Interviewer: The target is Phage-Barnase-EndoU-ColicinE5/D-RelE like nuclease 3 domain-containing protein: MGSGYNGYMHTKGANERFKPKKLMNELRNSGVKYTEKDVVLVTKNYNGKLLWLEKGNELSGLEHIEMRHRNDFDANTNIQDLLMKILASKPLKHFSRKKGKELADIYLYKVNSKLYLVAYGDNGYIVSFYPYGEGGNYV

The starting nanobody, numbered sequentially, is: QVQLQESGGGLVQAGGSLRLSCAASGNISLSFNTGWYRQAPGKEREFVAAIFLFDDTDYADSVKGRFTISRDNAKNTVYLQMNSLKPEDTAVYYCASAGINYWGQGTQVTVSS

This is the structural model for those sequences.
Amino acid sequence: MGSGYNGYMHTKGANERFKPKKLMNELRNSGVKYTEKDVVLVTKNYNGKLLWLEKGNELSGLEHIEMRHRNDFDANTNIQDLLMKILASKPLKHFSRKKGKELADIYLYKVNSKLYLVAYGDNGYIVSFYPYGEGGNYV
Amino acid sequence: QVQLQESGGGLVQAGGSLRLSCAASGNISLSFNTGWYRQAPGKEREFVAAIFLFDDTDYADSVKGRFTISRDNAKNTVYLQMNSLKPEDTAVYYCASAGINYWGQGTQVTVSS
Repeated sequence: MGSGYNGYMHTKGANERFKPKKLMNELRNSGVKYTEKDVVLVTKNYNGKLLWLEKGNELSGLEHIEMRHRNDFDANTNIQDLLMKILASKPLKHFSRKKGKELADIYLYKVNSKLYLVAYGDNGYIVSFYPYGEGGNYV
Repeated sequence: QVQLQESGGGLVQAGGSLRLSCAASGNISLSFNTGWYRQAPGKEREFVAAIFLFDDTDYADSVKGRFTISRDNAKNTVYLQMNSLKPEDTAVYYCASAGINYWGQGTQVTVSS
């Protein structure tokens, strides 16, 4: 049946937490191409880089994460909250994919003794996110 | 400006085959998550197939076993091999890539009975 995230995304508190006005203004002024109505998270990583997550589709974004990776998370995990916490930490490793102009690099994190993988690009677009481990060789 | 360019569409009889190609203009690599969508007249655009960073794939139920997505990183090209085509496969086919927030121009596939 339907996703609990639809109800979550419509709450007043979610906009203030996940889409603070200051960061949304920075995104609007950044010159990157994005679909404002589809933004579900804007945040900064530990270095102050602006990153954002869109509702997306089967290839990237929140729908992609839910479709391919939901079962890798604990059932009650809020993906947007966890992602903000993970990105605020320093990554263990950055796997650069510069064999040309790659759309995203891969970042590995260790937080609370768990490993996580986030894929995002130089422009700040978040492609994917999941706990890294057994069965985790996919994006 | 980055554009996704689809090619390989055409008219084919039911039971026939076509191979679609997707190329990106500019300096964009298609080695990341890339996929195919299609839209028939009067219908919403629907997912067809995806190939992900490490070459695992996913397909819509309606095309499993008949369509195969693949990639040639040396040519920066993604393909959709379409076999056992049915009139229901008639649509404009669009290539899409992760991180590119717009569609290609599409290629028409018409399957006659």

All structures and binding effects here are computed, not measured.

What happens to affinity when the binder gets F54Y?

Designer: Predicted affinity rises. This CDR2 ring gains a hydroxyl and moves from target Y138 to V139, while binder N101 loses its hydrogen bond to target T35. The contacts don't clearly explain the gain, but this variant becomes the template.

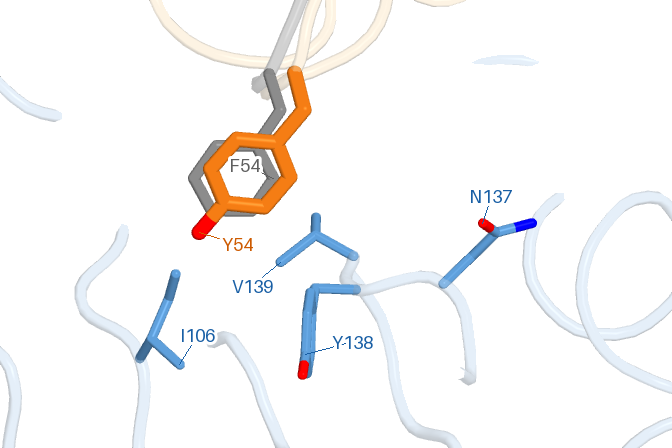
F54Y near target Y138 and V139, with the old side chain gray, the new one orange and target residues blue. Throughout, dashed lines are the polar contacts of just the one model drawn; only those that persist from model to model count as bonds in the text.

Interviewer: How would you characterise G99L+N101G?

Designer: Unfavourable: modelled binding suffers. In CDR3, leucine reaches target L103 and A104, while glycine gives up most contact with target K33. Binder S31 also loses its hydrogen bond to target R97, so the added packing may not cover the losses.

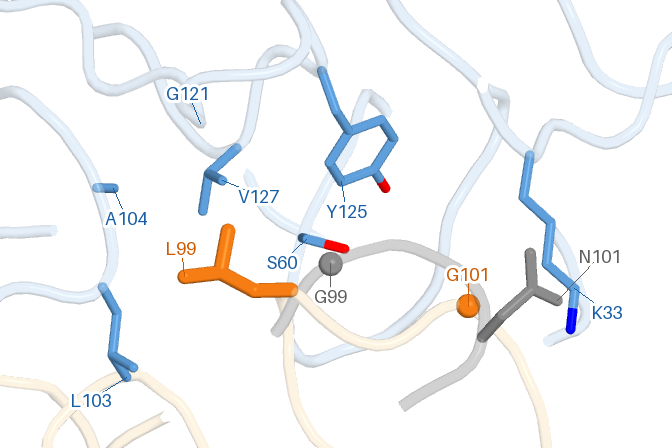
G99L+N101G near target K33, L103 and A104.

Interviewer: Would I28M+S29Q beat the template?

Designer: Probably not; it is predicted to fall short. In CDR1, methionine settles against target K101, but glutamine trades serine's hydrogen bonds to target K101 and E102 for contact with K99. Binder S31 loses target R97 too, suggesting a disturbed loop.

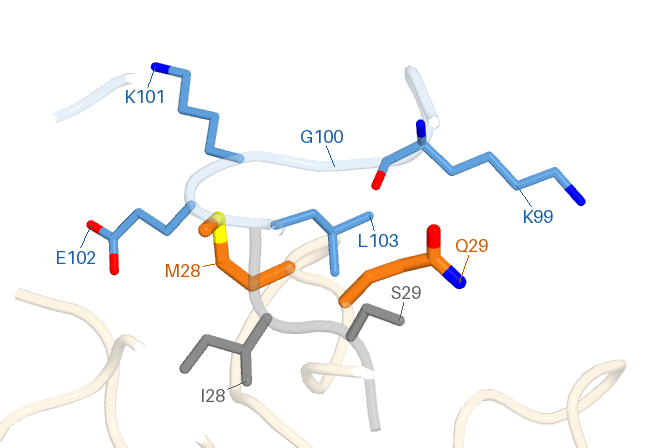
I28M+S29Q near target K99, K101 and E102.

Interviewer: Does S29P hurt binding?

Designer: Yes, predicted binding suffers. Proline rests against target K101, but with no backbone NH or hydroxyl it keeps neither of serine's hydrogen bonds, a likely cause. The bond from binder S31 to target R97 also goes.

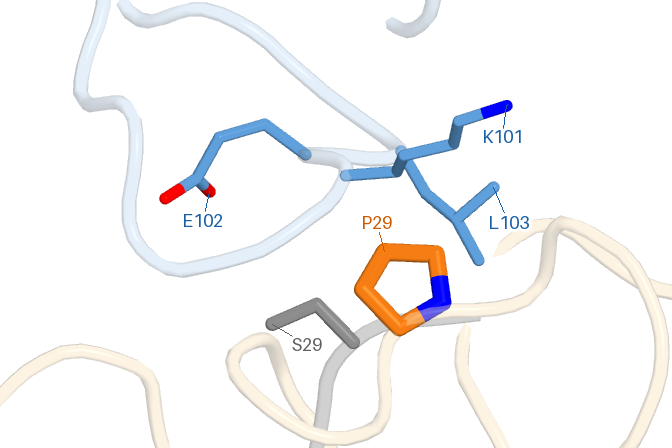
S29P near target K101, E102 and L103.

Interviewer: Should Y54F+G99F+N101G bind worse than the template?

Designer: Yes, worse in the prediction. Binder F99 adds hydrophobic contact with target L103, A104 and V127, but the other two mutations give up target V139 and K33. No single one can be blamed.

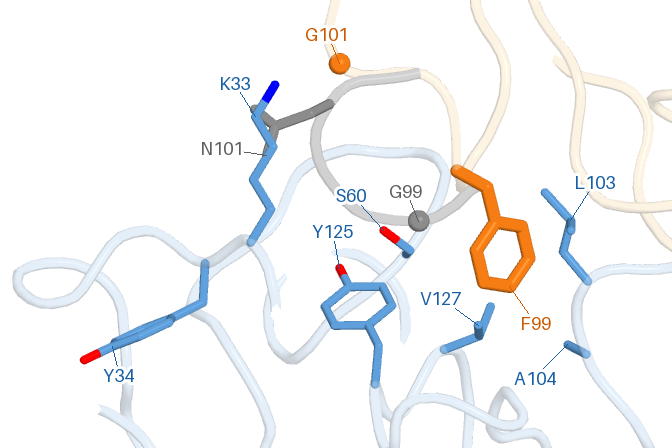
G99F+N101G near target K33, L103, A104 and V127.

Interviewer: Does F32Y strengthen, weaken or preserve binding?

Designer: It weakens it, by this estimate. The CDR1 phenylalanine nestles among target A104, I106, V127 and V139, whereas tyrosine keeps only A104. Binder Y54 loses target V139 as well. A hydroxyl probably suits this nonpolar patch poorly.

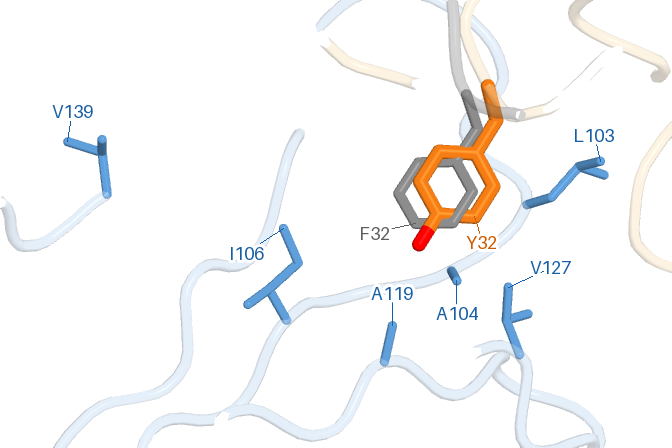
F32Y near target A104, I106, V127 and V139.

Interviewer: What does I28L+G99A+N101P do to affinity?

Designer: Computed affinity falls. Leucine only grazes target L103, alanine leans on it, and proline keeps asparagine's contact with target K33. These modest changes leave the drop unexplained.

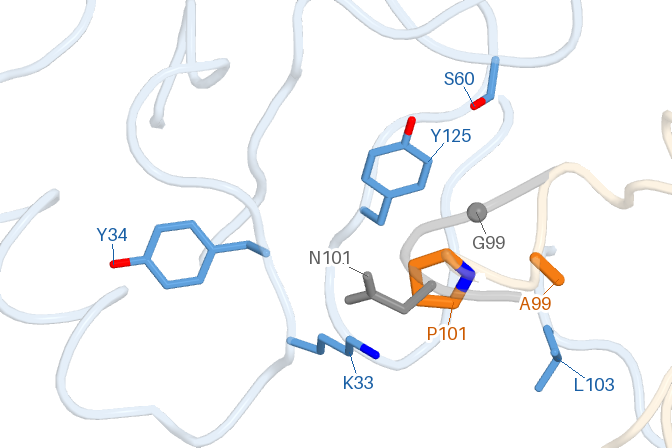
G99A+N101P near target K33 and L103.

Interviewer: What is the effect of D58K+N101G?

Designer: Favourable: predicted binding improves, and both mutations enter the template. The longer CDR2 lysine lies against target M67, which aspartate hardly reaches. Glycine loosens contact with target K33, and binder Y54 leaves target V139. Lysine's packing may drive the gain, but no variant isolates it.

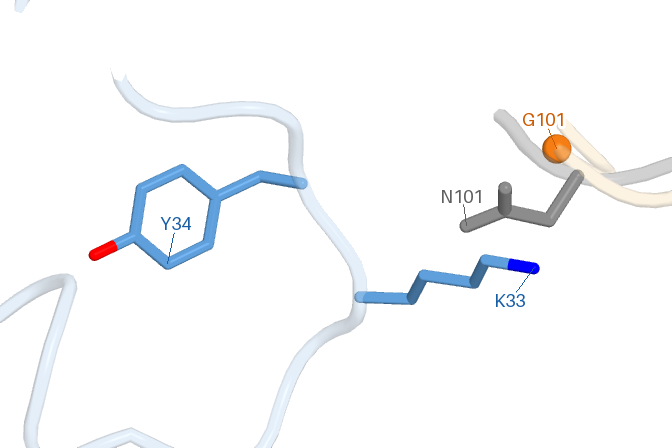
N101G near target K33 and Y34.

Interviewer: If built, would N27I+F52I+G99K outdo the template?

Designer: It is predicted to fall far short. Lysine forms a salt bridge with target E102, but binder position 27 loses its backbone hydrogen bond to target K101, and S31 its bond to target R97. Without its ring, CDR2 position 52 keeps target R68 but loses H64.

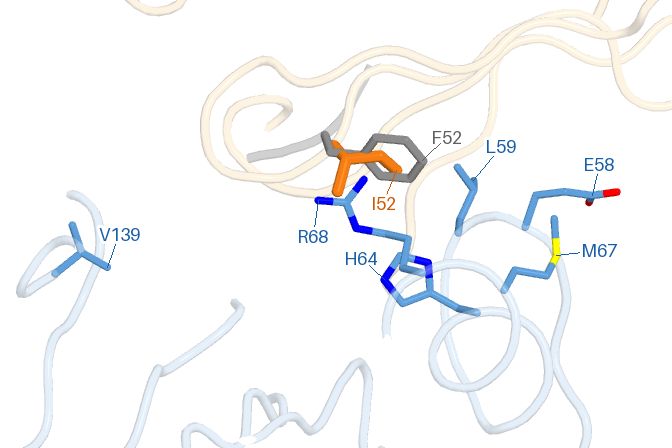
F52I near target H64 and R68.

Interviewer: Before I order N27K+S31D+F52L, does it hurt binding?

Designer: Yes, severely in the prediction. The original residues hold target K101, R97, E102, H64 and R68, but the variant cannot be placed reliably, so its contacts are unknown. Repulsion between aspartate and target E102 is one possibility.

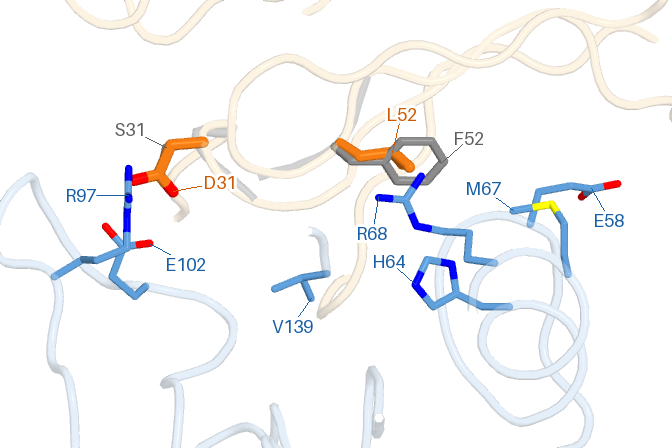
S31D+F52L laid onto the earlier design's pose, near target H64, R68, R97 and E102.

Interviewer: Should S29P+I100K bind less well than the template?

Designer: No, predicted binding is about the same, so the template stays. In CDR3, lysine swaps isoleucine's contact with target L103 for a salt bridge to E54, a hydrogen bond to T35 and packing against K33, Y34 and Y125. Proline meets target E102 and L103, while binder N27 loses its backbone bond. Since S29P alone hurts an earlier template, it may cancel a gain from lysine.

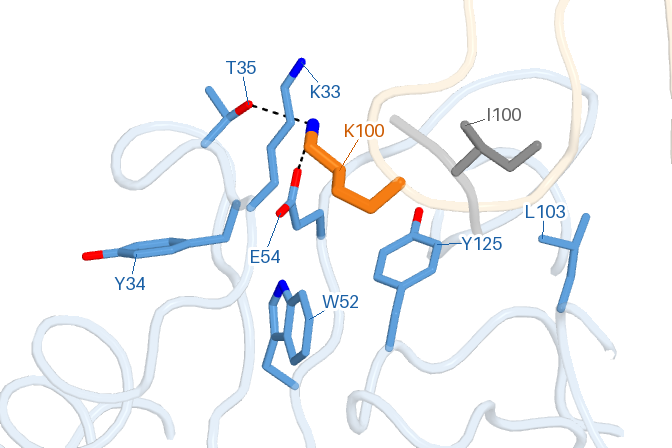
I100K near target Y34, T35, E54 and Y125.

Interviewer: What is your estimate for S29Y?

Designer: Weaker binding, as modelled. Serine only brushes target K101 and E102 in this template, and tyrosine reaches K99 instead. Binder N27 and S31 lose their hydrogen bonds, so the bulk probably displaces the loop.

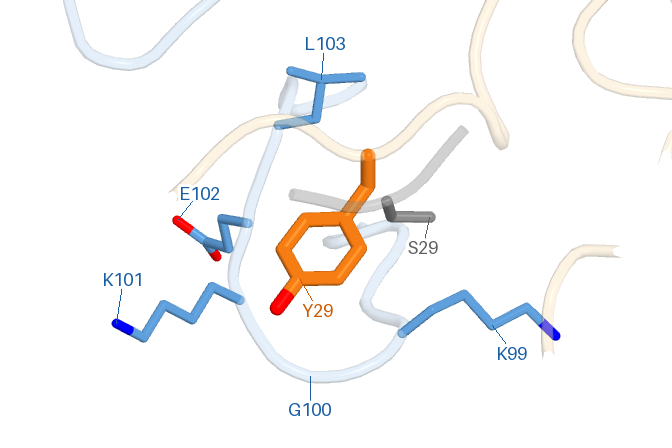
S29Y near target K99, K101 and E102.

Interviewer: How does affinity respond to N33R?

Designer: Predicted affinity falls sharply. This CDR1 asparagine sits against target L59 and hydrogen-bonds to its backbone. With arginine, no dependable binding arrangement emerges; it may simply be too large.

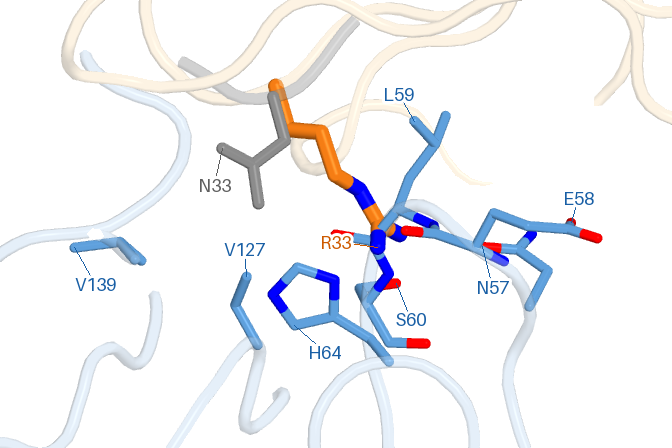
N33R laid onto the earlier design's pose, near target L59 and H64.

Interviewer: How would you describe the effect of L53F+G101D?

Designer: Unfavourable: computed binding suffers. The CDR2 phenylalanine keeps target R97 and V139 and adds I106, and aspartate hydrogen-bonds to target T35. However, target R97 trades its bond with binder S31 for one to the binder's backbone and lies near binder R71, where like charges may repel.

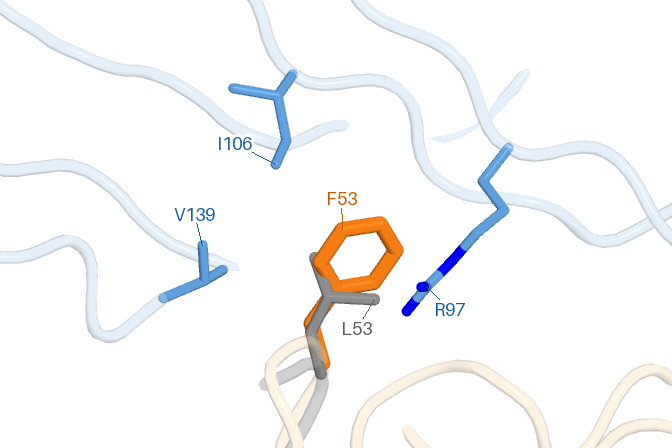
L53F near target R97, I106 and V139.

Interviewer: Would S29T+D56N come out ahead of the template?

Designer: It is expected to trail far behind. Threonine, like serine, only skims the target, while asparagine removes the CDR2 salt bridge to target R68. That lost charge is the likelier cause, though the mutations aren't separated.

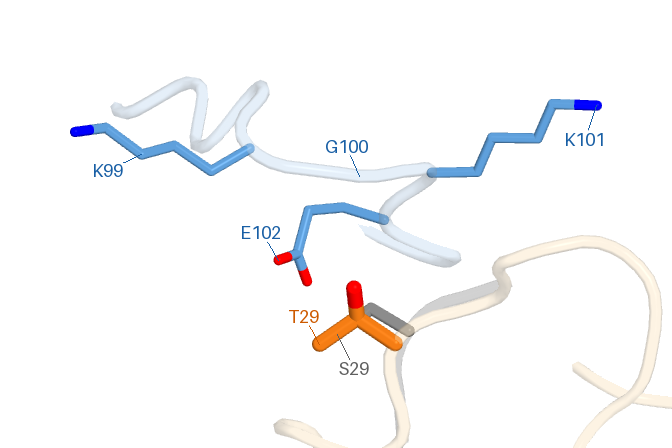
S29T near target K99, G100, K101 and E102.

Interviewer: Does Y54D+I100K+Y102F harm binding?

Designer: No, it is predicted to help, and all three join the template. Aspartate keeps contact with target Y138 and adds a second salt bridge to R68. Lysine again bonds to target E54 and T35, and phenylalanine moves from target K33 to L103, which isoleucine vacates. Together these apparently outweigh losing binder N27's backbone bond and binder A98's contact with target L59.

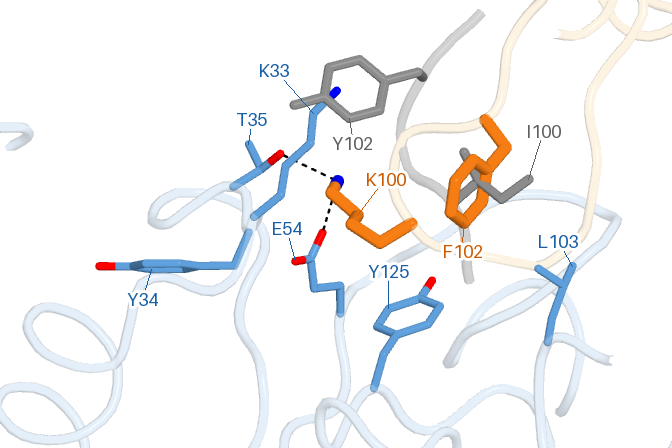
I100K+Y102F near target T35, E54, L103 and Y125.

Interviewer: Should N33F bind worse than the template?

Designer: Yes, far worse as modelled. The ring touches target L59, H64, V127 and V139 but cannot make asparagine's hydrogen bond, and binder F32 loses target V139. As with arginine, a large side chain seems a poor substitute for a compact polar one.

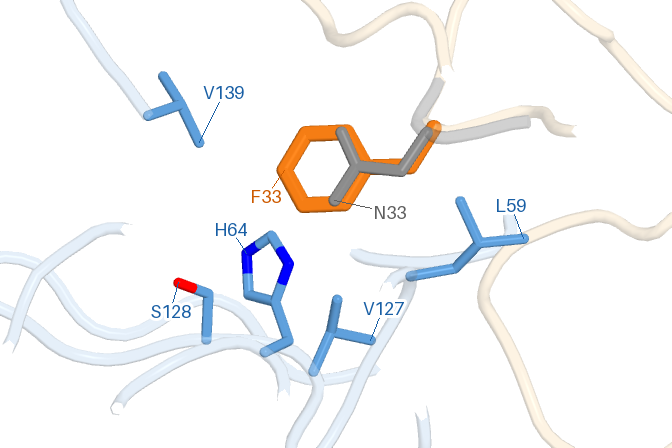
N33F near target L59, H64, V127 and V139.

Interviewer: Would S29R+G35V strengthen, weaken or preserve binding?

Designer: It weakens it greatly, by this estimate, leaving no trustworthy placement. In the template, serine hydrogen-bonds to target K101 and E102, and glycine lies just beside target L59. Added bulk at either CDR1 position could be responsible.

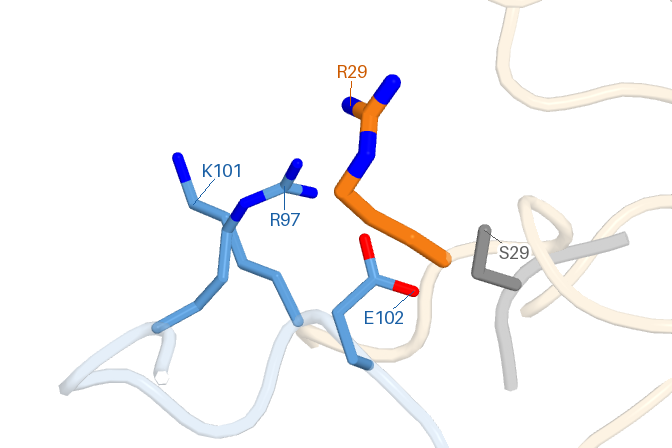
S29R near target R97, K101 and E102.

Interviewer: Which design is best overall?

Designer: The one carrying F54D+D58K+I100K+N101G+Y102F, which has a confidently modelled interface and is predicted to bind far better than the start: QVQLQESGGGLVQAGGSLRLSCAASGNISLSFNTGWYRQAPGKEREFVAAIFLDDDTKYADSVKGRFTISRDNAKNTVYLQMNSLKPEDTAVYYCASAGKGFWGQGTQVTVSS

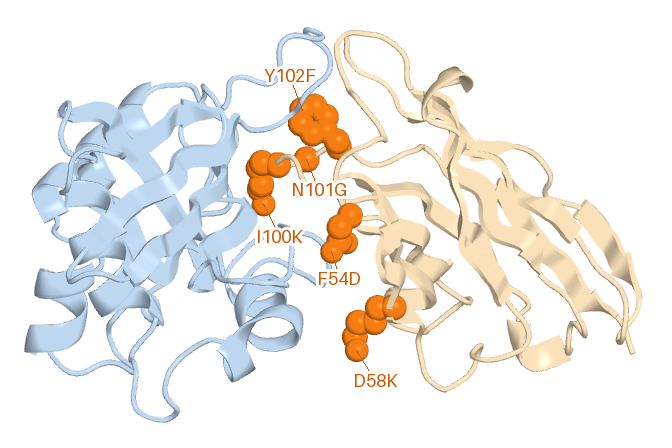
The final complex, with the target pale blue, the binder pale orange and side chains that differ from the start as orange spheres.

Interviewer: What does this target want from a binder?

Designer: The predictions favour complementary charges: binder D54 and D56 at target R68, and binder K100 at target E54. They also favour binder F52 against target H64, K58 against target M67 and F102 against target L103, though all these preferences come from combined mutations.

Single mutations support three CDR1 residues: nonpolar F32 at target A104 and V139, compact N33 bonding to the backbone of target L59, and small, polar S29 beside target K101 and E102.

The predictions argue against bulk at binder positions 29 and 33, a hydroxyl on ring 32 and, less certainly, neutralising D56. Every variant replacing binder G99 also fares worse, always alongside other mutations, so extra packing is no guarantee of improvement.